Side-chain swaps in a minibinder against a phage baseplate assembly protein

Target, a phage baseplate assembly protein from Enterobacteriaceae: MIGMDRRTGRAVSDTEQLISRLGQVMTTPKGARNRLRDFGSDVLKYYSANITPTTALLMKSAASDALTEPVNGLLDFECSKINIHPREAGCVMEFVGVFNGKTETVSVPLNV

Starting 75-residue minibinder: SNYGKGVLLFQEDKGIPYLDYTSDKPISDEELEKKAKKVVKELGYEVIFKIFSTMKLESGKIVPLIIFKIRKAEN

Modelled complex:
Amino acid sequence: MIGMDRRTGRAVSDTEQLISRLGQVMTTPKGARNRLRDFGSDVLKYYSANITPTTALLMKSAASDALTEPVNGLLDFECSKINIHPREAGCVMEFVGVFNGKTETVSVPLNV
Amino acid sequence: SNYGKGVLLFQEDKGIPYLDYTSDKPISDEELEKKAKKVVKELGYEVIFKIFSTMKLESGKIVPLIIFKIRKAEN
């Protein structure tokens, strides 16, 4: 059953699911779900309307920690770069990595 | 800002240390990683995970950045 309906359809569905999972993890504070206390990230803990070099660094470190936490379900995404792009309202976190053998760029908007 | 050199940053909730390393020179990601790994080893740690990025200094200069999640080296 290699590569038929499951791989092709799942690859497209899995990519859409990856985008959703990554966005959910990065915008969910840890402890927001009592049954899954480790789920989420501390990204928003360090987020502010005025992103400084220090807060951006802390956000990137929090995102890196969340990527490596098994409960977050992101270990199938081999992230290699994280960038933060300021916007008029908040920012966009950009994650570049390998998913299903392809380089993917996933953007997660964060609002004030 | 003091991120022109290696900085050991502890994550508040878990005590898991991170090393953030920058260079004020335009060096490749490979060279940045090599220099940062030397600092990690000298501190008695090993690298668990790495992420490349950039950092904007207070001067407005954009410098290369690598972030390591690290742990104490053990036998």
């Amino acid at each position: 059953m290699i590569g038929m309906d499951r791989r092709t359809g799942r690859a497209v569905s899995d990519t859409e699911q990856l985008i959703s999972r990554l966005g959910q993890v990065m915008t969910t504070p840890k402890g927001a779900r009592n049954r899954l206390r480790d789920f989420g990230s501390d990204v928003l803990k360090y987020y502010s309307a005025n992103i400084t070099p220090t807060t951006a660094l802390l956000m990137k470190s929090a995102a890196s920690d969340a990527l490596t936490e098994p409960v977050n379900g992101l270990l199938d995404f081999e992230c290699s770069k994280i960038n933060i792009h300021p916007r008029e309202a908040g920012c966009v976190m950009e994650f570049v990595g390998v998913f299903n053998g392809k380089t993917e760029t996933v953007s997660v908007p964060l609002n004030v | 800002s003091n991120y022109g050199k290696g900085v050991l940053l502890f994550q508040e909730d878990k005590g898991i240390p991170y090393l953030d390393y920058t260079s004020d020179k335009p060096i490749s990601d490979e060279e940045l990683e090599k220099k940062a790994k030397k600092v990690v080893k000298e501190l008695g740690y090993e690298v668990i995970f790495k992420i490349f990025s950039t950092m904007k200094l207070e001067s407005g200069k954009i410098v290369p950045l690598i972030i390591f999640k690290i742990r104490k080296a053990e036998n």

The site combined a helical face of the target, including Leu57, Lys60, Ser61 and Asp65, with a strand running from Cys79 to Asn83. The binder's fourth strand paired with this target strand, while its neighboring strands faced the helix. All structures and outcomes described here are unverified computational predictions.

The first variant combined Tyr3→Met and Tyr18→His. Binder Tyr3, on the first strand, had touched target Leu57, while Tyr18, on the third, had rested on Ser61 and hydrogen-bonded to Asp65. Predicted binding was preserved, and the starting design remained the running best. Met3 made no lasting contact, but His18 kept Ser61 and a bond to Asp65, suggesting that the lost contacts mattered little.

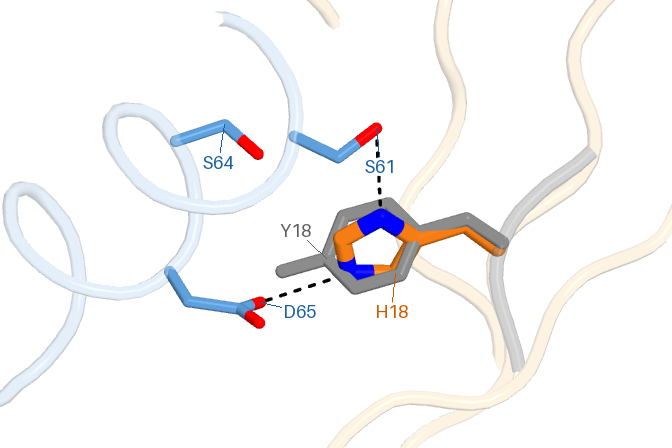
Tyr18→His near target Ser61, Ser64 and Asp65, with the old side chain gray, the new one orange and target residues blue. Each close-up shows one of several predicted models, with close polar atoms joined by dashes; the discussion ignores those that don't recur across predictions.

Leu65→Gln replaced a fifth-strand leucine that lay against target Leu57. The predicted effect was much stronger binding, and this variant became the running best. Gln65 hydrogen-bonded to target Lys60, probably offering the lysine's charged tip a polar partner that leucine could not supply.

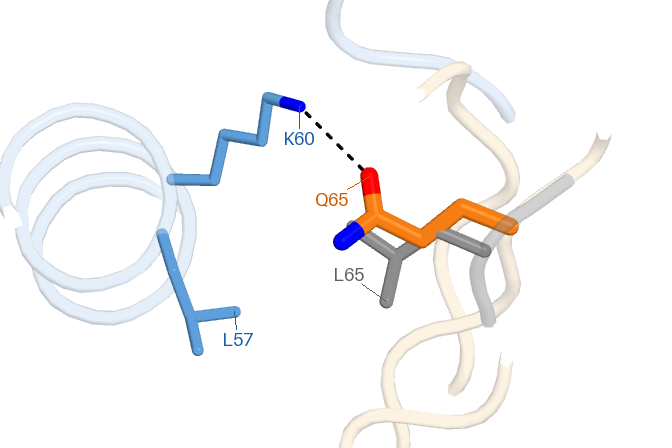
Leu65→Gln near target Leu57 and Lys60.

Ser53→Gln lengthened a fourth-strand residue that sat against target Lys60 and hydrogen-bonded to Lys60, Asn83 and the Ile82 backbone. The swap was predicted to be strongly affinity-reducing and was dropped. The binder could no longer be placed reliably on the target, perhaps because glutamine was too long for this close polar junction.

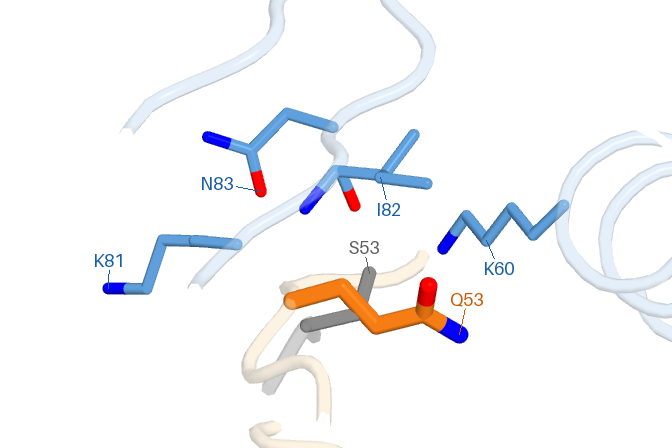
Ser53→Gln near target Lys60, Lys81, Ile82 and Asn83.

Phe52→Glu altered the adjacent residue, which paired its backbone with target Ser80 and Ile82 and leaned on Lys81. In the model, the binder appeared to bind far less tightly, and the swap was discarded. No dependable arrangement of the complex emerged. The prospect of a charge pair with Lys81 apparently did not make up for losing the ring.

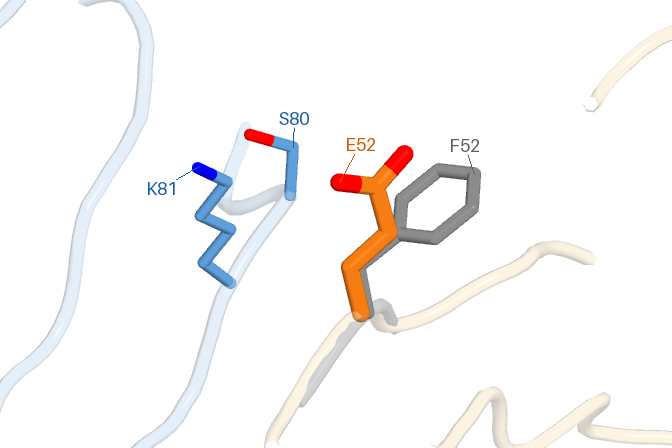
Phe52→Glu near target Ser80 and Lys81.

Phe52→Gln put a neutral amide in the same place beside target Lys81. When it was modeled, the complex was destabilized, so phenylalanine stayed. Gln52 kept the backbone pairing but lost the Lys81 contact, which may have outweighed a new salt bridge from binder Lys14 to target Glu69.

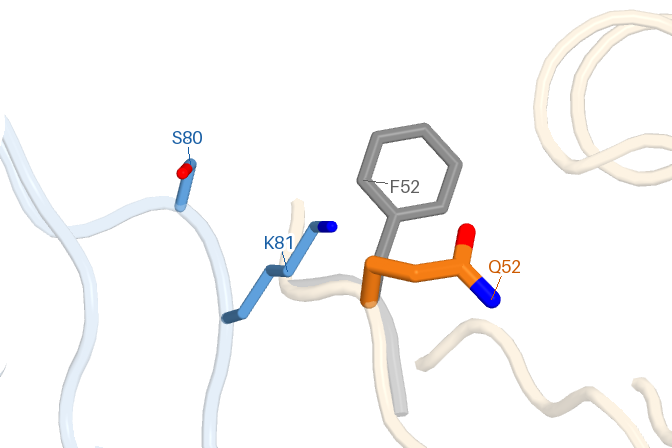
Phe52→Gln near target Ser80 and Lys81.

Glu12→Asp shortened a second-strand residue that formed a salt bridge with target Lys45. Placed in the running best, it shifted predicted binding very favorably and was carried forward with Gln65. Asp12 only grazed target Tyr46 and Leu58, and binder Leu9 lost contact with Leu57. However, binder Phe10 now covered target Leu57 and Leu58, and binder Lys14 paired with Asp42. The benefit probably came from this resettling of neighbors.

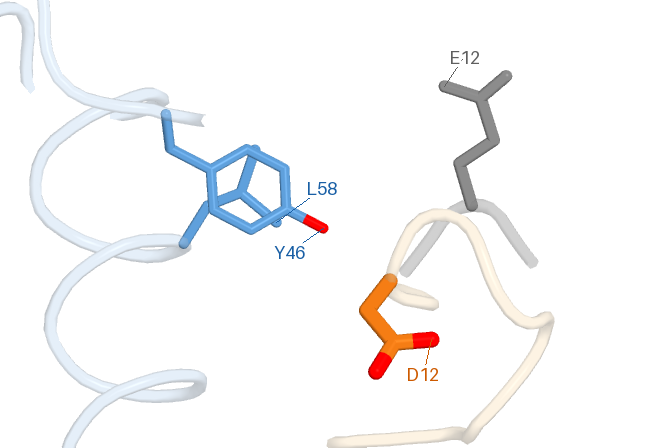
Glu12→Asp near target Tyr46 and Leu58, with the old binder laid onto the new pose.

Phe10→Leu and Asp13→Thr came together. Phe10 had covered the two target leucines, while loop residue Asp13, near target Asp42, had formed a salt bridge with Lys45 and hydrogen bonds with Tyr46. Predicted binding was greatly diminished, and neither swap was kept. Leu10 reached only Leu57, and Thr13 held Tyr46 without the salt bridge. Either loss could have been responsible.

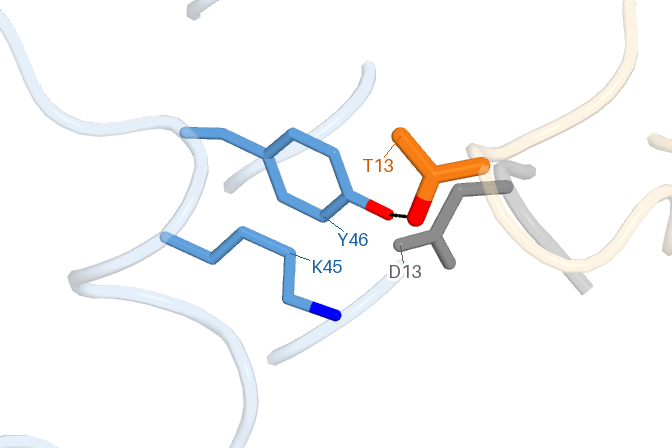
Asp13→Thr near target Lys45 and Tyr46.

Phe52→Glu was then tried with Asp12 present, again removing the ring beside target Lys81. The expected effect was much weaker binding, and the running best stood. This time the strand pairing and Lys81 contact survived, but binder Asp29, on the helix, lost its salt bridge to Lys81. The two acids may have competed for that lysine.

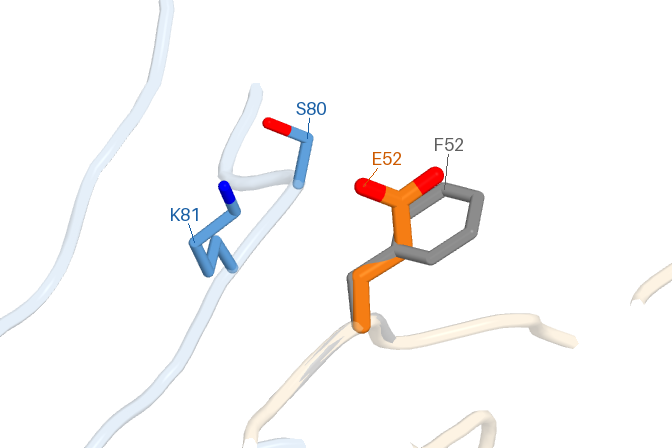
Phe52→Glu in the Asp12 design, near target Ser80 and Lys81.

Thr54→Met changed a fourth-strand residue that bonded to target Lys60 and Asn83 through its backbone, and to Asn83 through its side chain. The swap was classed as affinity-neutral in the model and was not adopted. Met54 retained the backbone bonds and rested against Asn83, so the hydroxyl seemed dispensable.

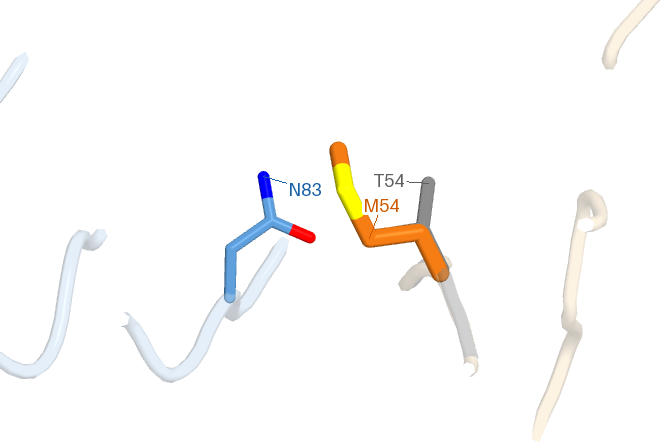
Thr54→Met near target Asn83.

Phe52→Ile exchanged the ring on target Lys81 for a branched aliphatic group. The modeled binder appeared to hold the target far less tightly, and the swap was rejected. Ile52 kept the same partners, although binder Phe49 lost target Asp65 and binder Ile51 lost Ser80. Hydrophobicity and a preference for strands were apparently not enough here.

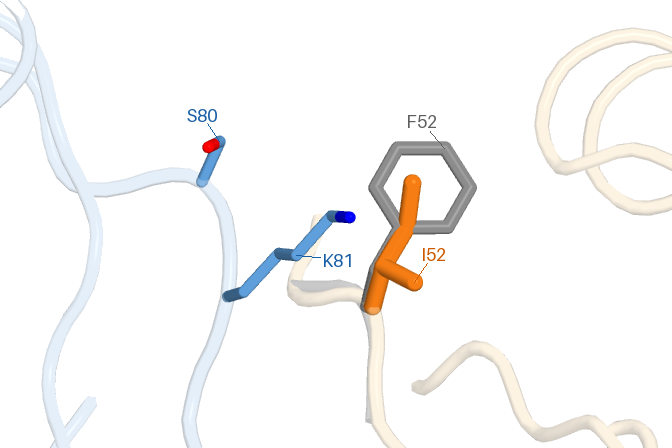
Phe52→Ile near target Ser80 and Lys81.

Ile51→Leu was paired with Phe52→Trp. Ile51 had touched target Ser64 and Cys79 through Ile82, next to the strand pairing made by Phe52. The modeled complex was destabilized, and both swaps were set aside. Trp52 kept the old contacts, Leu51 touched only Lys60, Lys81 and Ile82, and binder Asp29 lost its salt bridge. A poorer fit along the strand was plausible, though neither swap was tested alone.

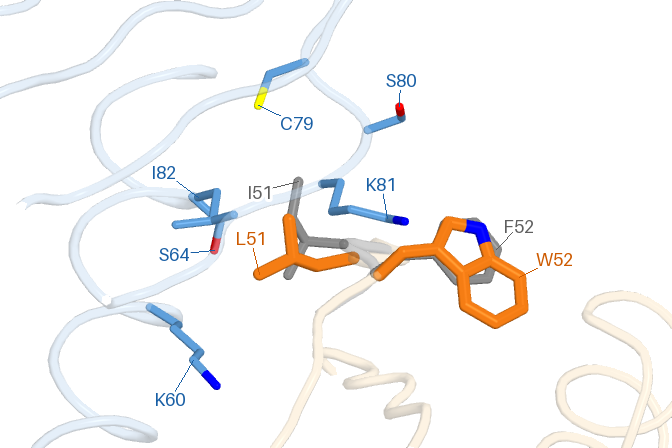
Ile51→Leu and Phe52→Trp near target Lys60, Ser64 and Cys79 through Ile82.

Phe52→Trp was next combined with Ser53→Glu, changing both residues that hydrogen-bonded to target Ile82. The pair shifted predicted binding very unfavorably and was not retained. The model found no convincing bound position. As with glutamine, a long side chain at 53 may have crowded the junction, but tryptophan could also have contributed.

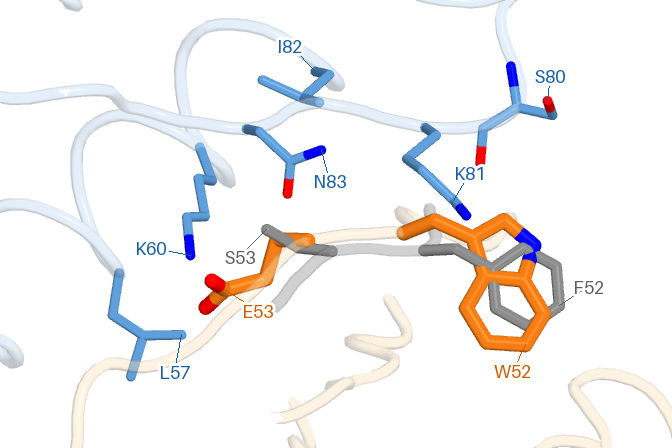
Ser53→Glu and Phe52→Trp laid onto the earlier design's pose, near target Leu57, Lys60 and Ser80 through Asn83.

Asp12→Tyr enlarged a residue that only brushed target Tyr46 and Leu58. Computed binding was preserved, and Asp12 stayed. Tyr12 lay against Tyr46, Ser61, Ala62 and Asp65, but binder Phe10 lost Leu58, and binder Asp13 gave up a bond to Tyr46 and traded Lys45 for Lys30. The gains and losses seemed to cancel.

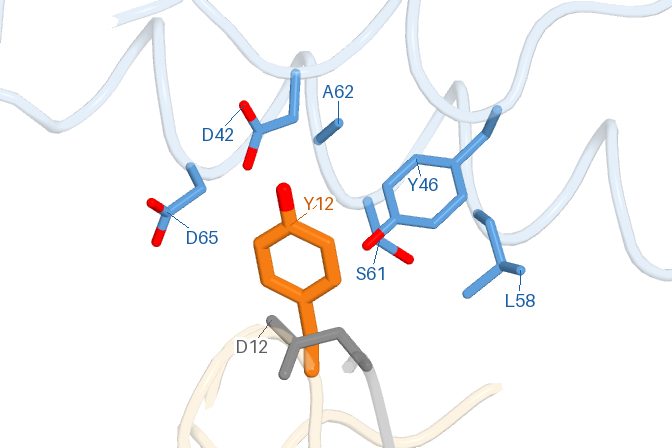
Asp12→Tyr near target Asp42, Tyr46, Leu58, Ser61, Ala62 and Asp65.

Tyr18→Ile removed the ring resting on target Ser61. The predicted effect was weaker binding, so tyrosine was retained. Ile18 made only glancing contact with Leu57 and Ser61, and binder Phe49 and Ile51 lost some packing on the target helix. Since histidine had been tolerated, a flat ring probably suited this surface better.

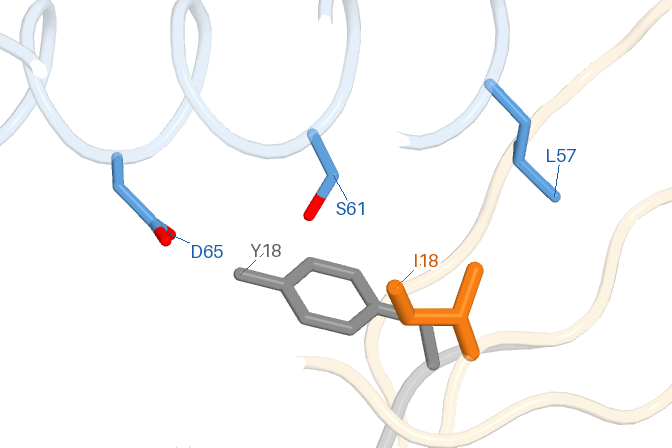
Tyr18→Ile near target Leu57, Ser61 and Asp65.

Phe52→Asp placed a short acid where the ring met target Lys81. It was computed to be strongly affinity-reducing and was dropped. Asp52 kept the local contacts, but binder Asp29 lost Lys81 and binder Phe49 lost Asp65. Competition for the lysine and aspartate's poor fit in strands were both possible causes.

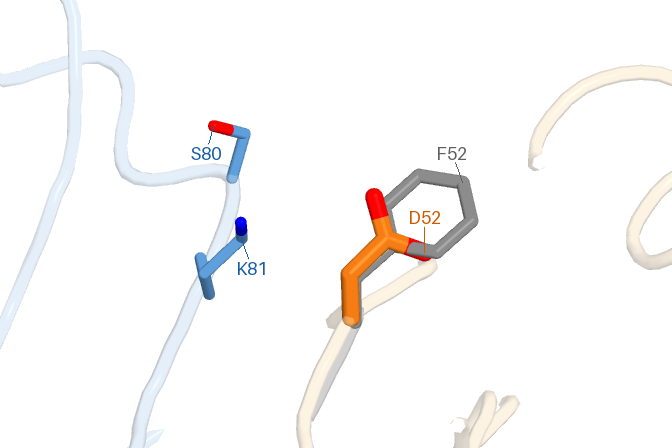
Phe52→Asp near target Ser80 and Lys81.

Asp20→Phe and Gln65→Val changed a third-strand contact with target Leu57 and a hydrogen-bond partner of Lys60, respectively. In the model the binder appeared to bind far less tightly, and neither swap advanced. Phe20 still touched Leu57, whereas Val65 had no persistent partner. Losing the Lys60 bond was a likely cause, although bulk at 20 could not be excluded.

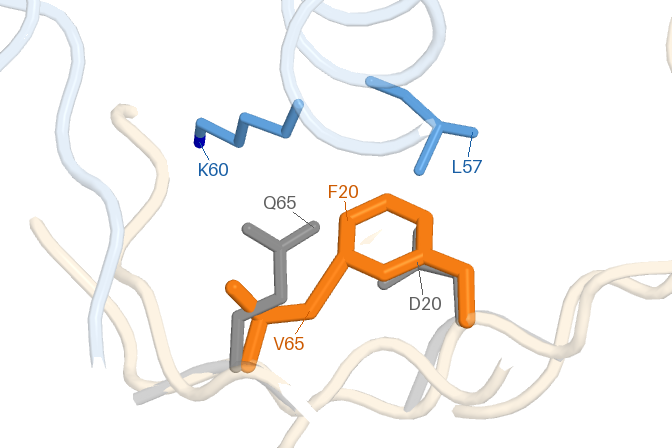
Asp20→Phe and Gln65→Val near target Leu57 and Lys60.

Ser53→Ala and Gln65→Gly replaced side chains that both hydrogen-bonded to target Lys60. When modeled, the complex was severely destabilized, leaving the running best unchanged. The binder's placement became uncertain. Stripping polar partners from Lys60 could explain this, as could glycine loosening the fifth strand.

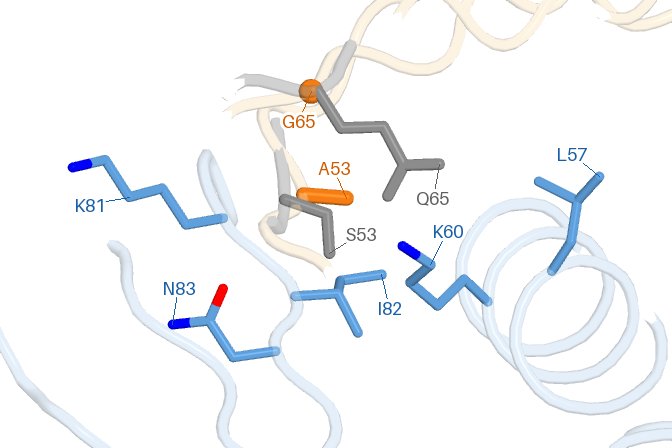
Ser53→Ala and Gln65→Gly near target Leu57, Lys60, Lys81, Ile82 and Asn83.

Asp20→Ala accompanied Phe49→Leu. Asp20 had touched target Leu57, and Phe49, on the fourth strand, had lain across Ser64, Asp65 and Thr68. Together the swaps shifted predicted binding favorably, giving a new running best. Ala20 kept Leu57, Leu49 kept Ser64 and Thr68, and binder Met55 gained contact with target Pro53. Removing a charge beside nonpolar Leu57 may have helped, but the two effects could not be separated.

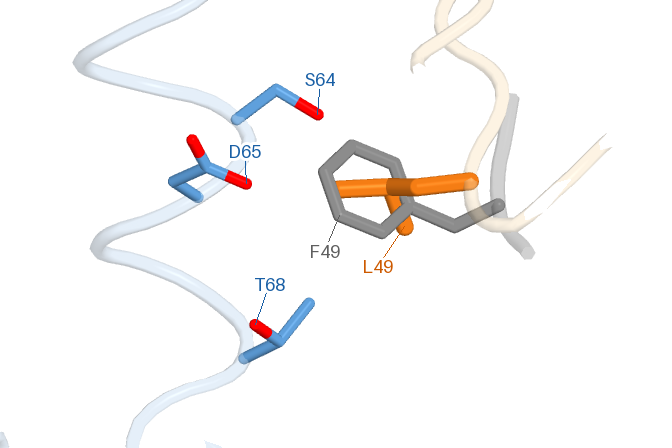
Phe49→Leu near target Ser64, Asp65 and Thr68.

Tyr18→Phe took the hydroxyl off the ring lying on target Ser61. Predicted binding was preserved, and the running best kept tyrosine. Phe18 made the same contact, suggesting that the ring was the useful part.

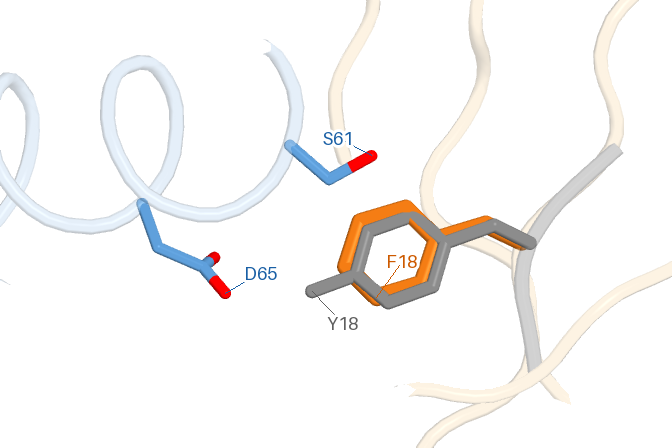
Tyr18→Phe near target Ser61 and Asp65.

The best design overall carried Glu12→Asp, Asp20→Ala, Phe49→Leu and Leu65→Gln. Its interface was modeled with confidence, and it was predicted to bind far better than the start.

Its sequence was: SNYGKGVLLFQDDKGIPYLAYTSDKPISDEELEKKAKKVVKELGYEVILKIFSTMKLESGKIVPQIIFKIRKAEN

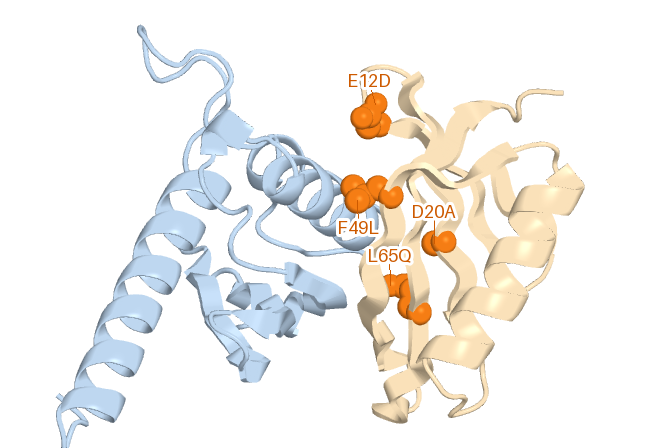
The whole final complex, with the target pale blue, the binder pale orange and side chains that differ from the start as orange spheres.

The predictions favored a binder whose fourth strand paired with target Ser80 to Asn83, with isoleucine at 51, phenylalanine at 52 and a small hydrogen-bonding serine at 53. They also favored polar partners for target Lys60, notably binder Gln65. Against the target's helical face, the preferred binder combination was Phe10, a ring at 18, and Ala20 together with Leu49. Aspartate or tyrosine served at 12, where aspartate far outperformed glutamate, and binder Asp13 linked to target Lys45 and Tyr46. Position 54 appeared to act mainly through its backbone and tolerated methionine.

The predictions disfavored acids, glutamine or isoleucine at binder position 52, long side chains at 53 and isoleucine at 18. They also went against the paired swaps that replaced Ile51 and Phe52, replaced Phe10 and Asp13, or removed Gln65.